# Nanobody substitutions against a plasmid stabilization system protein

The target is a plasmid stabilization system protein.

Target sequence: MYHVLISKKAKKFLKNLDFKRRARVLKVLETLEENPIPFRLYDMKKLEGMENAYRIRIGKLRITYELHLNDFLIKVRYIGPREGAYK

Starting nanobody, numbered sequentially along the chain: QVQLVESGGGLVQAGGSLRLSCAASGRTENIFYMGWFRQAPGKEREFVAVVWLRFGIIDYAHSVKGRFTISRDNAKNTVYLQMNSLKPEDTAVYYCAVDRRLSITDYKDYWGQGTQVTVSS

Predicted complex (target, then binder):
């Protein structure tokens, strides 16, 4: 089981979401603890040029995270709209 | 199958305090969140406060920050809402809610029947 760490910037964005969208995002993060690459469950892809980095799409929102296999860690780097995910 | 029983509501003057309790019983494993919502007459139900159990995150609606505190008794599956500096606009039926994880992507929410809080000016 992996431990999910959420960056300060991503936490700030979560606090600005309405309750429904915040719950949706947090449920995805809970899934990552048991299934760190949930290709069968979510619309996602591996990010090119980065080691073990992935993006999940939830409606208009994107979650970008890094999978650290040896440490059993998932580091969530970005939660936000599409524009911010590419910056 | 989760049963939720709220208590602690009542009539209080503006500036006063109340403490709400919500006891959960039945199938209480794998709780994703426990929280409080409220509904004033003629308005939609709105979020008040929540504990996201998996991530240790506590969130409040902007209108209650600094005045309300949510807490949980780890031993009793009970969540509390301490409401201080109450205002007439806090008048509402307050609902306890629990969201359980049934499977990796399947969740179900459960609601209490509500407790009335009335704040007079």
């Amino acid at each position: 089981m992996y431990h999910v760490l959420i960056s300060k910037k991503a936490k700030k964005f979560l606090k600005n979401l309405d309750f429904k969208r915040r719950a949706r995002v947090l449920k995805v993060l809970e899934t990552l603890e048991e299934n760190p690459i949930p290709f069968r469950l979510y619309d996602m892809k591996k990010l090119e040029g980065m080691e073990n980095a992935y993006r999940i799409r939830i409606g208009k929102l994107r979650i970008t995270y890094e999978l650290h296999l040896n440490d059993f860690l998932i580091k969530v780097r970005y939660i936000g709209p599409r524009e911010g995910a590419y910056k | 199958q989760v049963q939720l029983v709220e208590s602690g509501g009542g009539l209080v003057q503006a500036g006063g305090s109340l403490r709400l309790s919500c006891a959960a019983s039945g199938r209480t494993e794998n709780i994703f969140y426990m929280g409080w919502f409220r509904q004033a007459p003629g308005k939609e139900r709105e979020f008040v406060a929540v504990v996201w159990l998996r991530f240790g995150i506590i969130d409040y609606a902007h209108s209650v920050k600094g005045r309300f505190t949510i807490s949980r008794d780890n031993a009793k599956n009970t969540v509390y809402l301490q409401m201080n500096s109450l205002k007439p606009e806090d008048t509402a039926v307050y609902y306890c809610a629990v969201d359980r994880r049934l499977s990796i992507t399947d969740y179900k929410d459960y609601w209490g029947q509500g407790t009335q809080v009335t704040v007079s000016s």

All structures and binding outcomes here are computed predictions, not measurements.

## Candidate 1

Is the I58L variant predicted to hold onto the target as well as the starting design?

Result: Yes, about as well. Neither isoleucine nor leucine makes a lasting target contact from this CDR2 position. The starting design remains the running best.

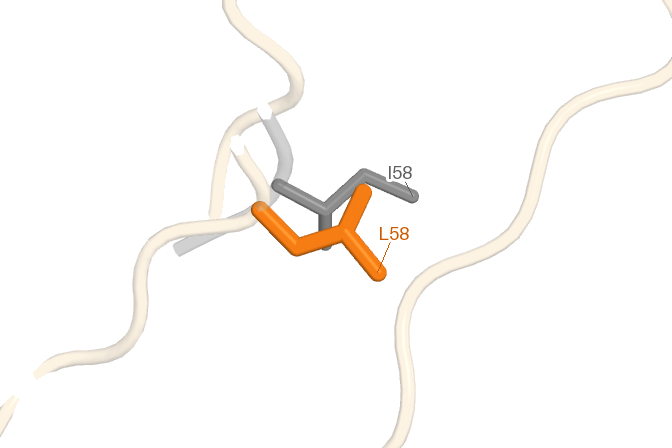
I58L, with no target residue close enough to draw; close-ups show old side chains in gray, new ones in orange and target residues in blue. These views use one predicted model apiece and draw its polar contacts as dashes; the text counts only contacts that most of the models share.

## Candidate 2

Is combining I31V, R54K and I58L a predicted gain or loss for binding?

Result: Seemingly neither. In CDR2, Arg54 forms salt bridges with the target's Glu30 and Glu33, while Lys54 touches both but bridges only to Glu33. Position 31 in CDR1 makes no lasting contact either way, Leu58 grazes the target's Lys15, and the binder's Ile104 leaves the target's Leu41. Nothing is carried forward.

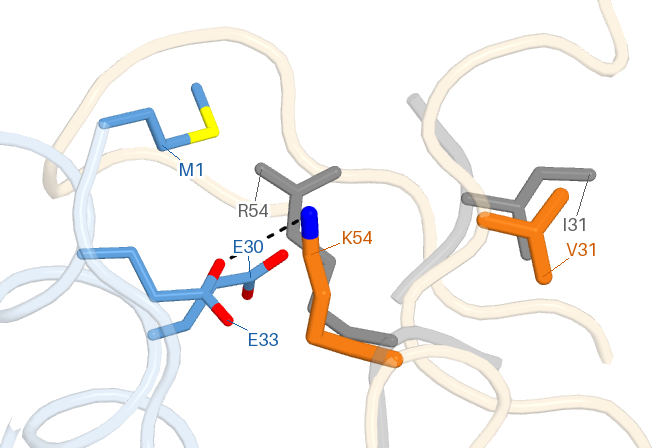
R54K and I31V, with target Met1, Glu30 and Glu33.

## Candidate 3

Is the variant with W52F, R54K and I58L a poorer predicted binder than the running best?

Result: No, a better one, and all three substitutions are kept. In CDR2, Phe52 covers the same target residues as tryptophan: Phe19, Arg22, Ala23 and Leu26. Lys54 bridges only to the target's Glu33, and Leu58 makes no lasting contact. The binder's Phe32 and Ile57 now reach the target's Ala23 and Leu26, respectively.

The smaller ring may let its neighbors settle closer. Candidate 2 also points toward W52F, but that substitution is never tested alone.

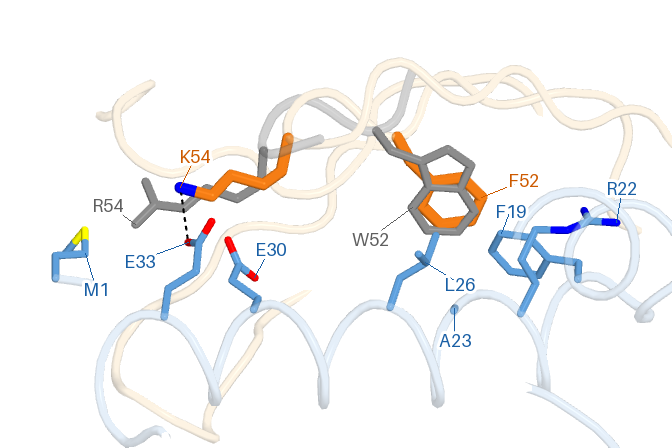
W52F and R54K, with target residues including Phe19, Arg22, Ala23, Leu26 and Glu33.

## Candidate 4

Can Y33H, D59E and Y107S be made together without losing predicted binding?

Result: No, it drops sharply, and they are discarded. In the running best, CDR1's Tyr33 rests on the target's Phe19 and CDR2's Asp59 pairs with its Arg22. CDR3's Tyr107 lies against the target's Lys27 and hydrogen-bonds to its Glu30. The variant cannot be placed reliably on the target, so its contacts are unknown and no single substitution can be blamed.

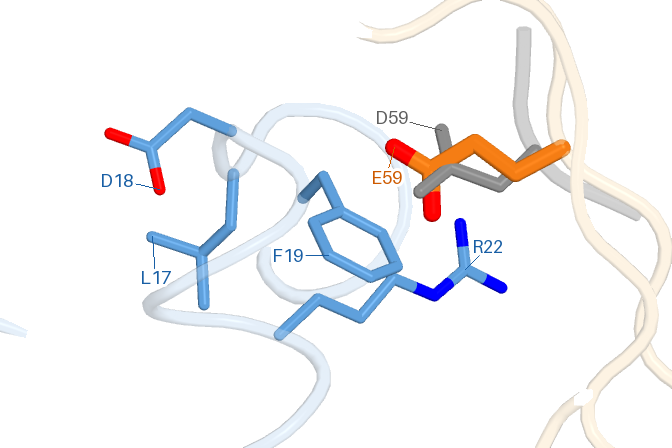
D59E, with target Leu17, Asp18, Phe19 and Arg22.

## Candidate 5

How does predicted binding shift, if at all, with R101G?

Result: It shifts far downward, so arginine stays. Arg101 in CDR3 forms salt bridges with the target's Glu30 and Glu34, and the glycine variant yields no dependable model of the complex. Glycine removes the charge and may loosen the loop as well.

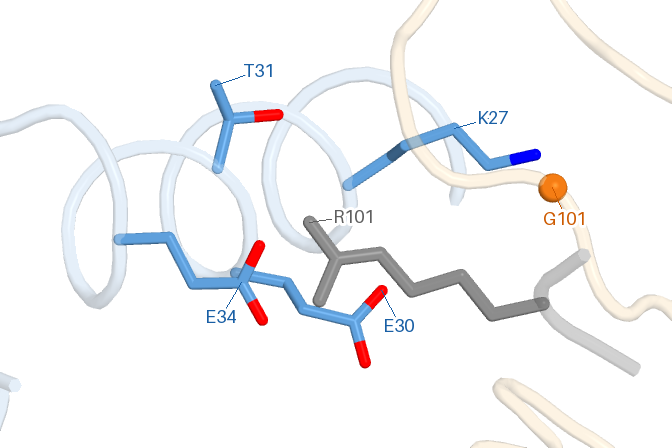
R101G, with target Lys27, Glu30, Thr31 and Glu34.

## Candidate 6

Is the R101I variant expected to grip the target as well as the running best?

Result: No, far less well, and it is set aside. Ile101 still touches the target's Glu30, but both salt bridges vanish, along with the hydrogen bond from the binder's Tyr107 to Glu30. Since neither glycine nor isoleucine can stand in, this acidic patch probably needs a long, positively charged partner.

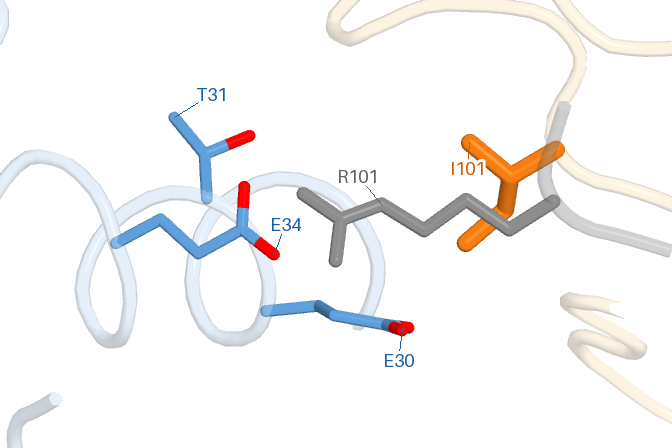
R101I, with target Glu30, Thr31 and Glu34.

## Candidate 7

Do Y33I and V50Y together help or hurt predicted binding?

Result: They hurt it greatly, and neither is kept. The binder's Tyr33 and CDR2's Val50 both press on the target's Phe19, and the variant has no trustworthy placement. Losing one ring and adding another elsewhere may distort the pocket around Phe19, though the two effects cannot be separated.

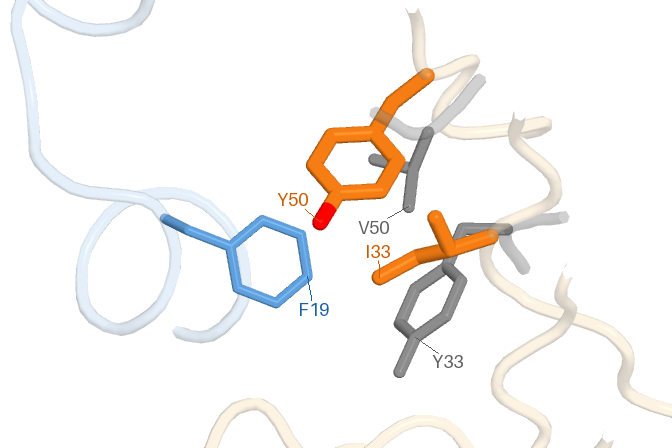
V50Y and Y33I, with target Phe19.

## Candidate 8

Is the D59G variant predicted to bind more poorly than the running best?

Result: No, it binds better in the model and becomes the running best. The binder's Asp59 forms a salt bridge with the target's Arg22, whereas Gly59 only brushes that residue. The contacts do not explain the gain. One possibility is that the bridge does not repay the cost of stripping water from its charges.

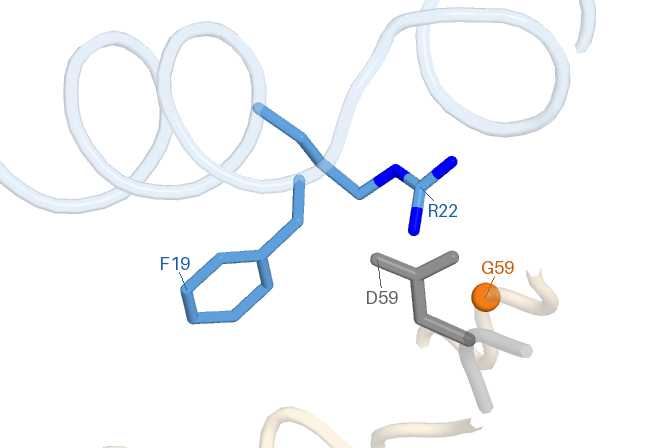
D59G, with target Phe19 and Arg22.

## Candidate 9

Can L53W be introduced without sacrificing predicted binding?

Result: Yes, it improves, and Trp53 is carried forward. Neither side chain at this CDR2 position stays in contact with the target. The binder even loses Asp99's salt bridge to the target's Lys27 and Ile104's backbone hydrogen bond to its Thr31. The contacts leave the gain unexplained, though an effect on loop shape is conceivable.

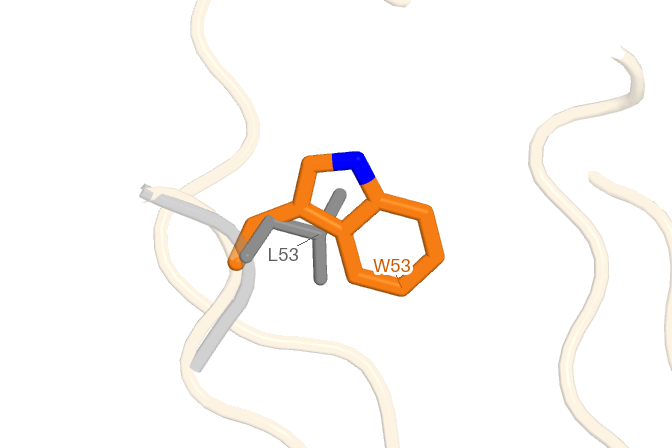
L53W, with no target residue close enough to draw.

## Candidate 10

Which way, if any, does F55V move predicted binding?

Result: Downward, so phenylalanine stays. Phe55 in CDR2 spans the target's Val4, Ile6, Leu26, Leu29 and Glu30, a mostly hydrophobic patch where strand meets helix. Valine reaches only Leu26. The binder's Asp99, Arg101 and Ile104 gain polar contacts, which apparently cannot make up for the uncovered surface.

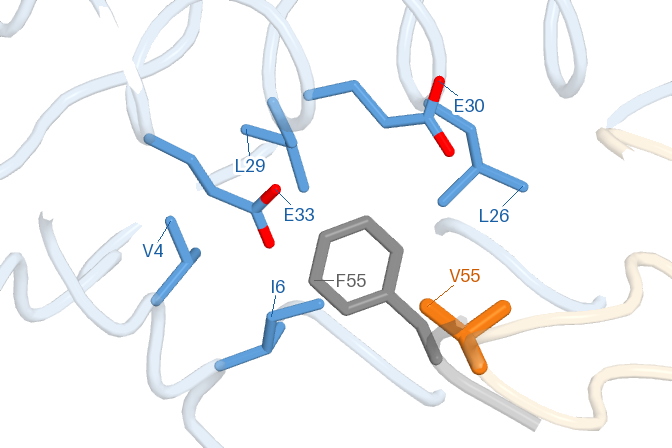
F55V, with target Val4, Ile6, Leu26, Leu29, Glu30 and Glu33.

## Candidate 11

Does the F55L variant hold on as well as the running best in the model?

Result: No, less well, and it is not kept. The binder's Leu55 only skims the target's Ile6 and Leu26. Taken with the valine result, this suggests that hydrophobicity is not enough and the patch needs the breadth of a ring.

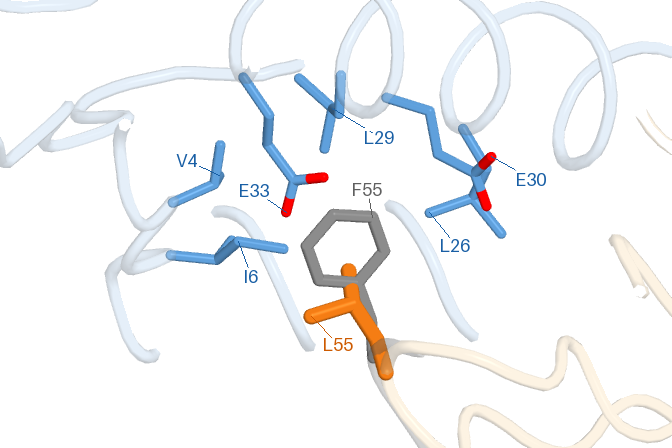
F55L, with target Val4, Ile6, Leu26, Leu29, Glu30 and Glu33.

## Candidate 12

Do Y33T, L58Q and R101G add up to a predicted gain or loss?

Result: A large loss, and the running best stands. No reliable complex emerges. The substitutions replace Tyr33's ring on the target's Phe19, Leu58's light touch on its Lys15 and Arg22, and Arg101's salt bridges. R101G alone is very costly in candidate 5, so little can be learned about the other two.

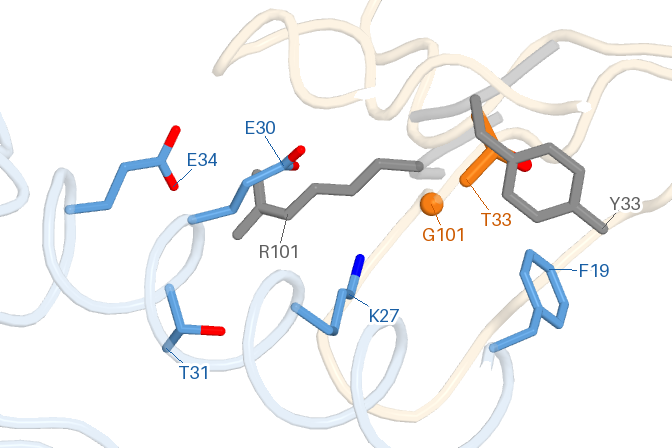
R101G and Y33T, with target Phe19, Lys27, Glu30, Thr31 and Glu34.

## Candidate 13

Is the V50I variant expected to be a weaker binder than the running best?

Result: Yes, much weaker, so valine stays. The binder's Ile50 touches the target's Phe19 just as Val50 does, so the contacts alone give no reason. A pocket too snug for one extra carbon would fit both this result and candidate 7, which carries the still larger tyrosine.

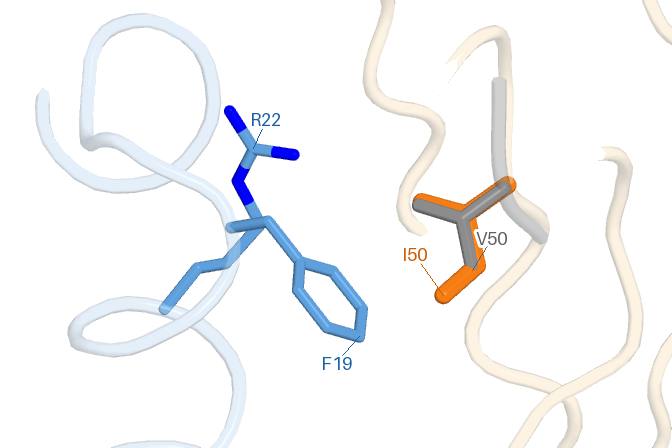
V50I, with target Phe19 and Arg22.

## Candidate 14

Can F32L and K54R be combined at no cost to predicted binding?

Result: No, it drops, and both are discarded. Phe32 in CDR1 lies along the target's Ala23, Leu26, Lys27 and Glu30, while leucine reaches only Leu26 and Lys27. Arg54 adds a salt bridge to the target's Glu30, but Arg101 loses its own. The binder's Phe55 also leaves the target's Val4, while Asp99 and Ile104 regain their polar contacts.

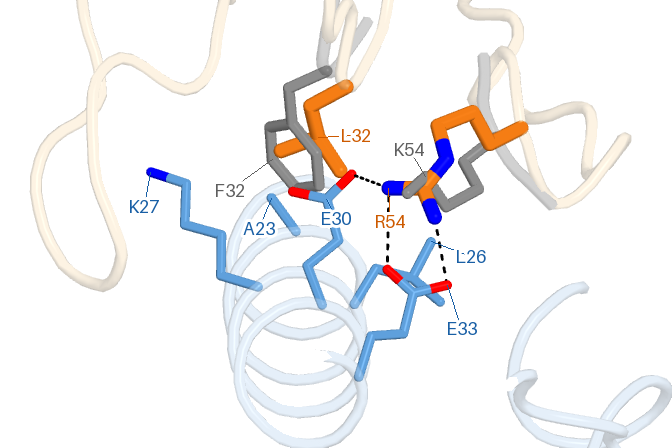
F32L and K54R, with target Ala23, Leu26, Lys27, Glu30 and Glu33.

## Candidate 15

How does predicted binding respond to F32L alone?

Result: It falls, so Phe32 stays. Leucine again misses the target's Ala23 and Glu30. The binder's Lys54 takes over the Glu30 salt bridge from Arg101, which now hydrogen-bonds to that residue's backbone, and Asp99 pairs with the target's Lys27. The ring probably matters for covering the helix, and perhaps for positioning Arg101. Its loss could account for candidate 14 without any harm from K54R.

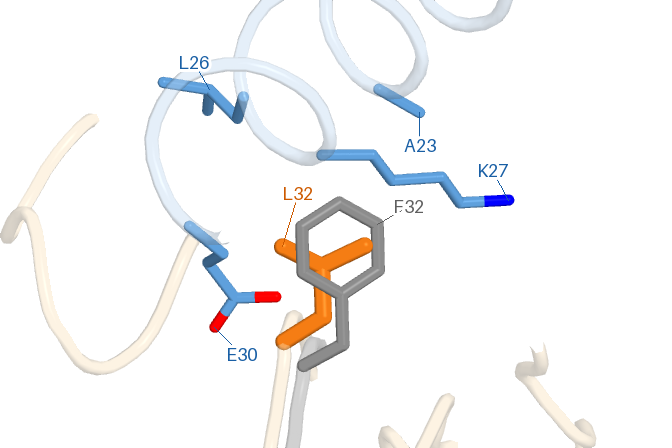
F32L, with target Ala23, Leu26, Lys27 and Glu30.

## Candidate 16

Is the variant with D99S and D109V predicted to hold onto the target as well as the running best?

Result: Yes, and even better, so both are kept. Neither CDR3 position has a lasting target contact in the running best or the variant, leaving the gain unexplained by contacts. Removing two negative charges might suit the target's acidic patch or alter the loop, but neither substitution can be credited individually.

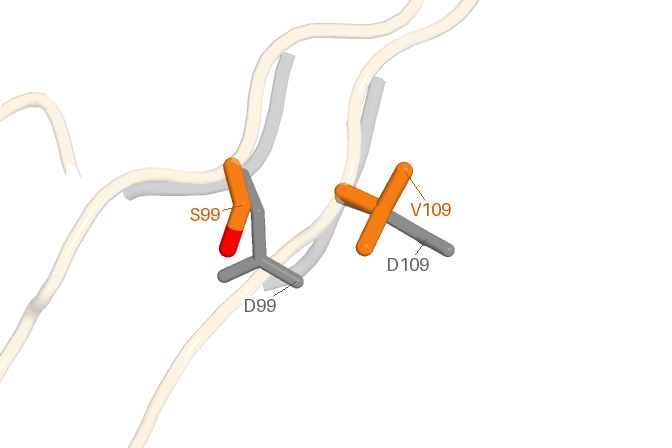
D99S and D109V, with no target residue close enough to draw.

## Candidate 17

Is Y33H alone a gain or a loss for predicted binding?

Result: A large loss, so tyrosine stays. The binder's His33 still meets the target's Phe19, although Ile57 loses touch with the target's Lys11. Histidine's smaller, more polar ring probably lines the pocket less well. This fits the steep losses in candidates 4, 7 and 12, which also replace Tyr33.

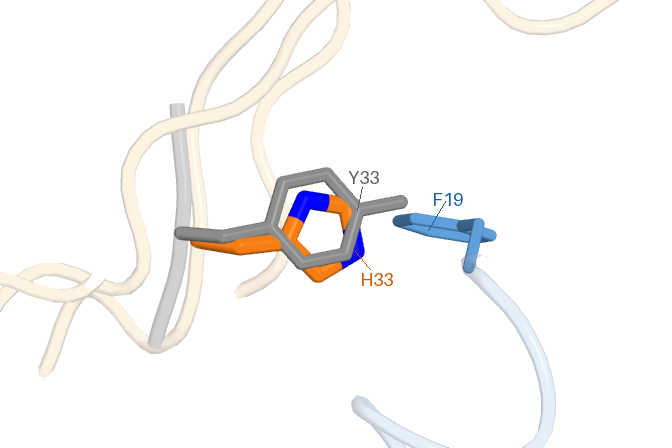
Y33H, with target Phe19.

## The resulting design

The overall best is candidate 16, predicted to bind far better than the start. It carries W52F, L53W, R54K, I58L, D59G, D99S and D109V, and its interface is modelled with confidence.

Final sequence: QVQLVESGGGLVQAGGSLRLSCAASGRTENIFYMGWFRQAPGKEREFVAVVFWKFGILGYAHSVKGRFTISRDNAKNTVYLQMNSLKPEDTAVYYCAVSRRLSITDYKVYWGQGTQVTVSS

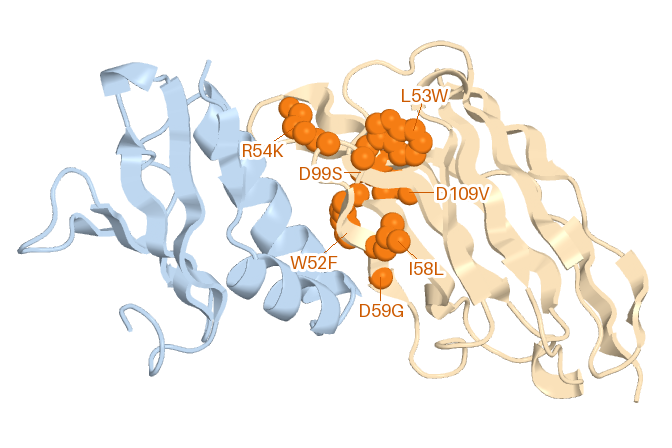
The whole final complex, with the target in pale blue, the binder in pale orange and side chains that differ from the start as orange spheres.

## What the predictions favor

The predictions favor a snug, largely aromatic pocket around the target's Phe19, built from the binder's Tyr33, Val50 and Phe52 and the framework's Phe37 and Phe47. Around the target's Leu26, they favor phenylalanine at binder positions 32 and 55, the latter extending to the target's Val4 and Ile6.

The target's acidic patch is best met by positive charge, with Arg101 on Glu30 and Glu34, and Lys54 on Glu33. The binder's Ile57, Ile104, Thr105 and Tyr107 complete the interface, though none is varied alone.

The changes to avoid are enlarging Val50, replacing Tyr33, trading Phe32 or Phe55 for smaller aliphatic side chains, and removing Arg101's charge. Not every salt bridge needs keeping, since glycine is favored over aspartate at binder position 59. Positions without lasting contacts also deserve attention, as Trp53 and the Ser99 and Val109 pair both improve predicted binding.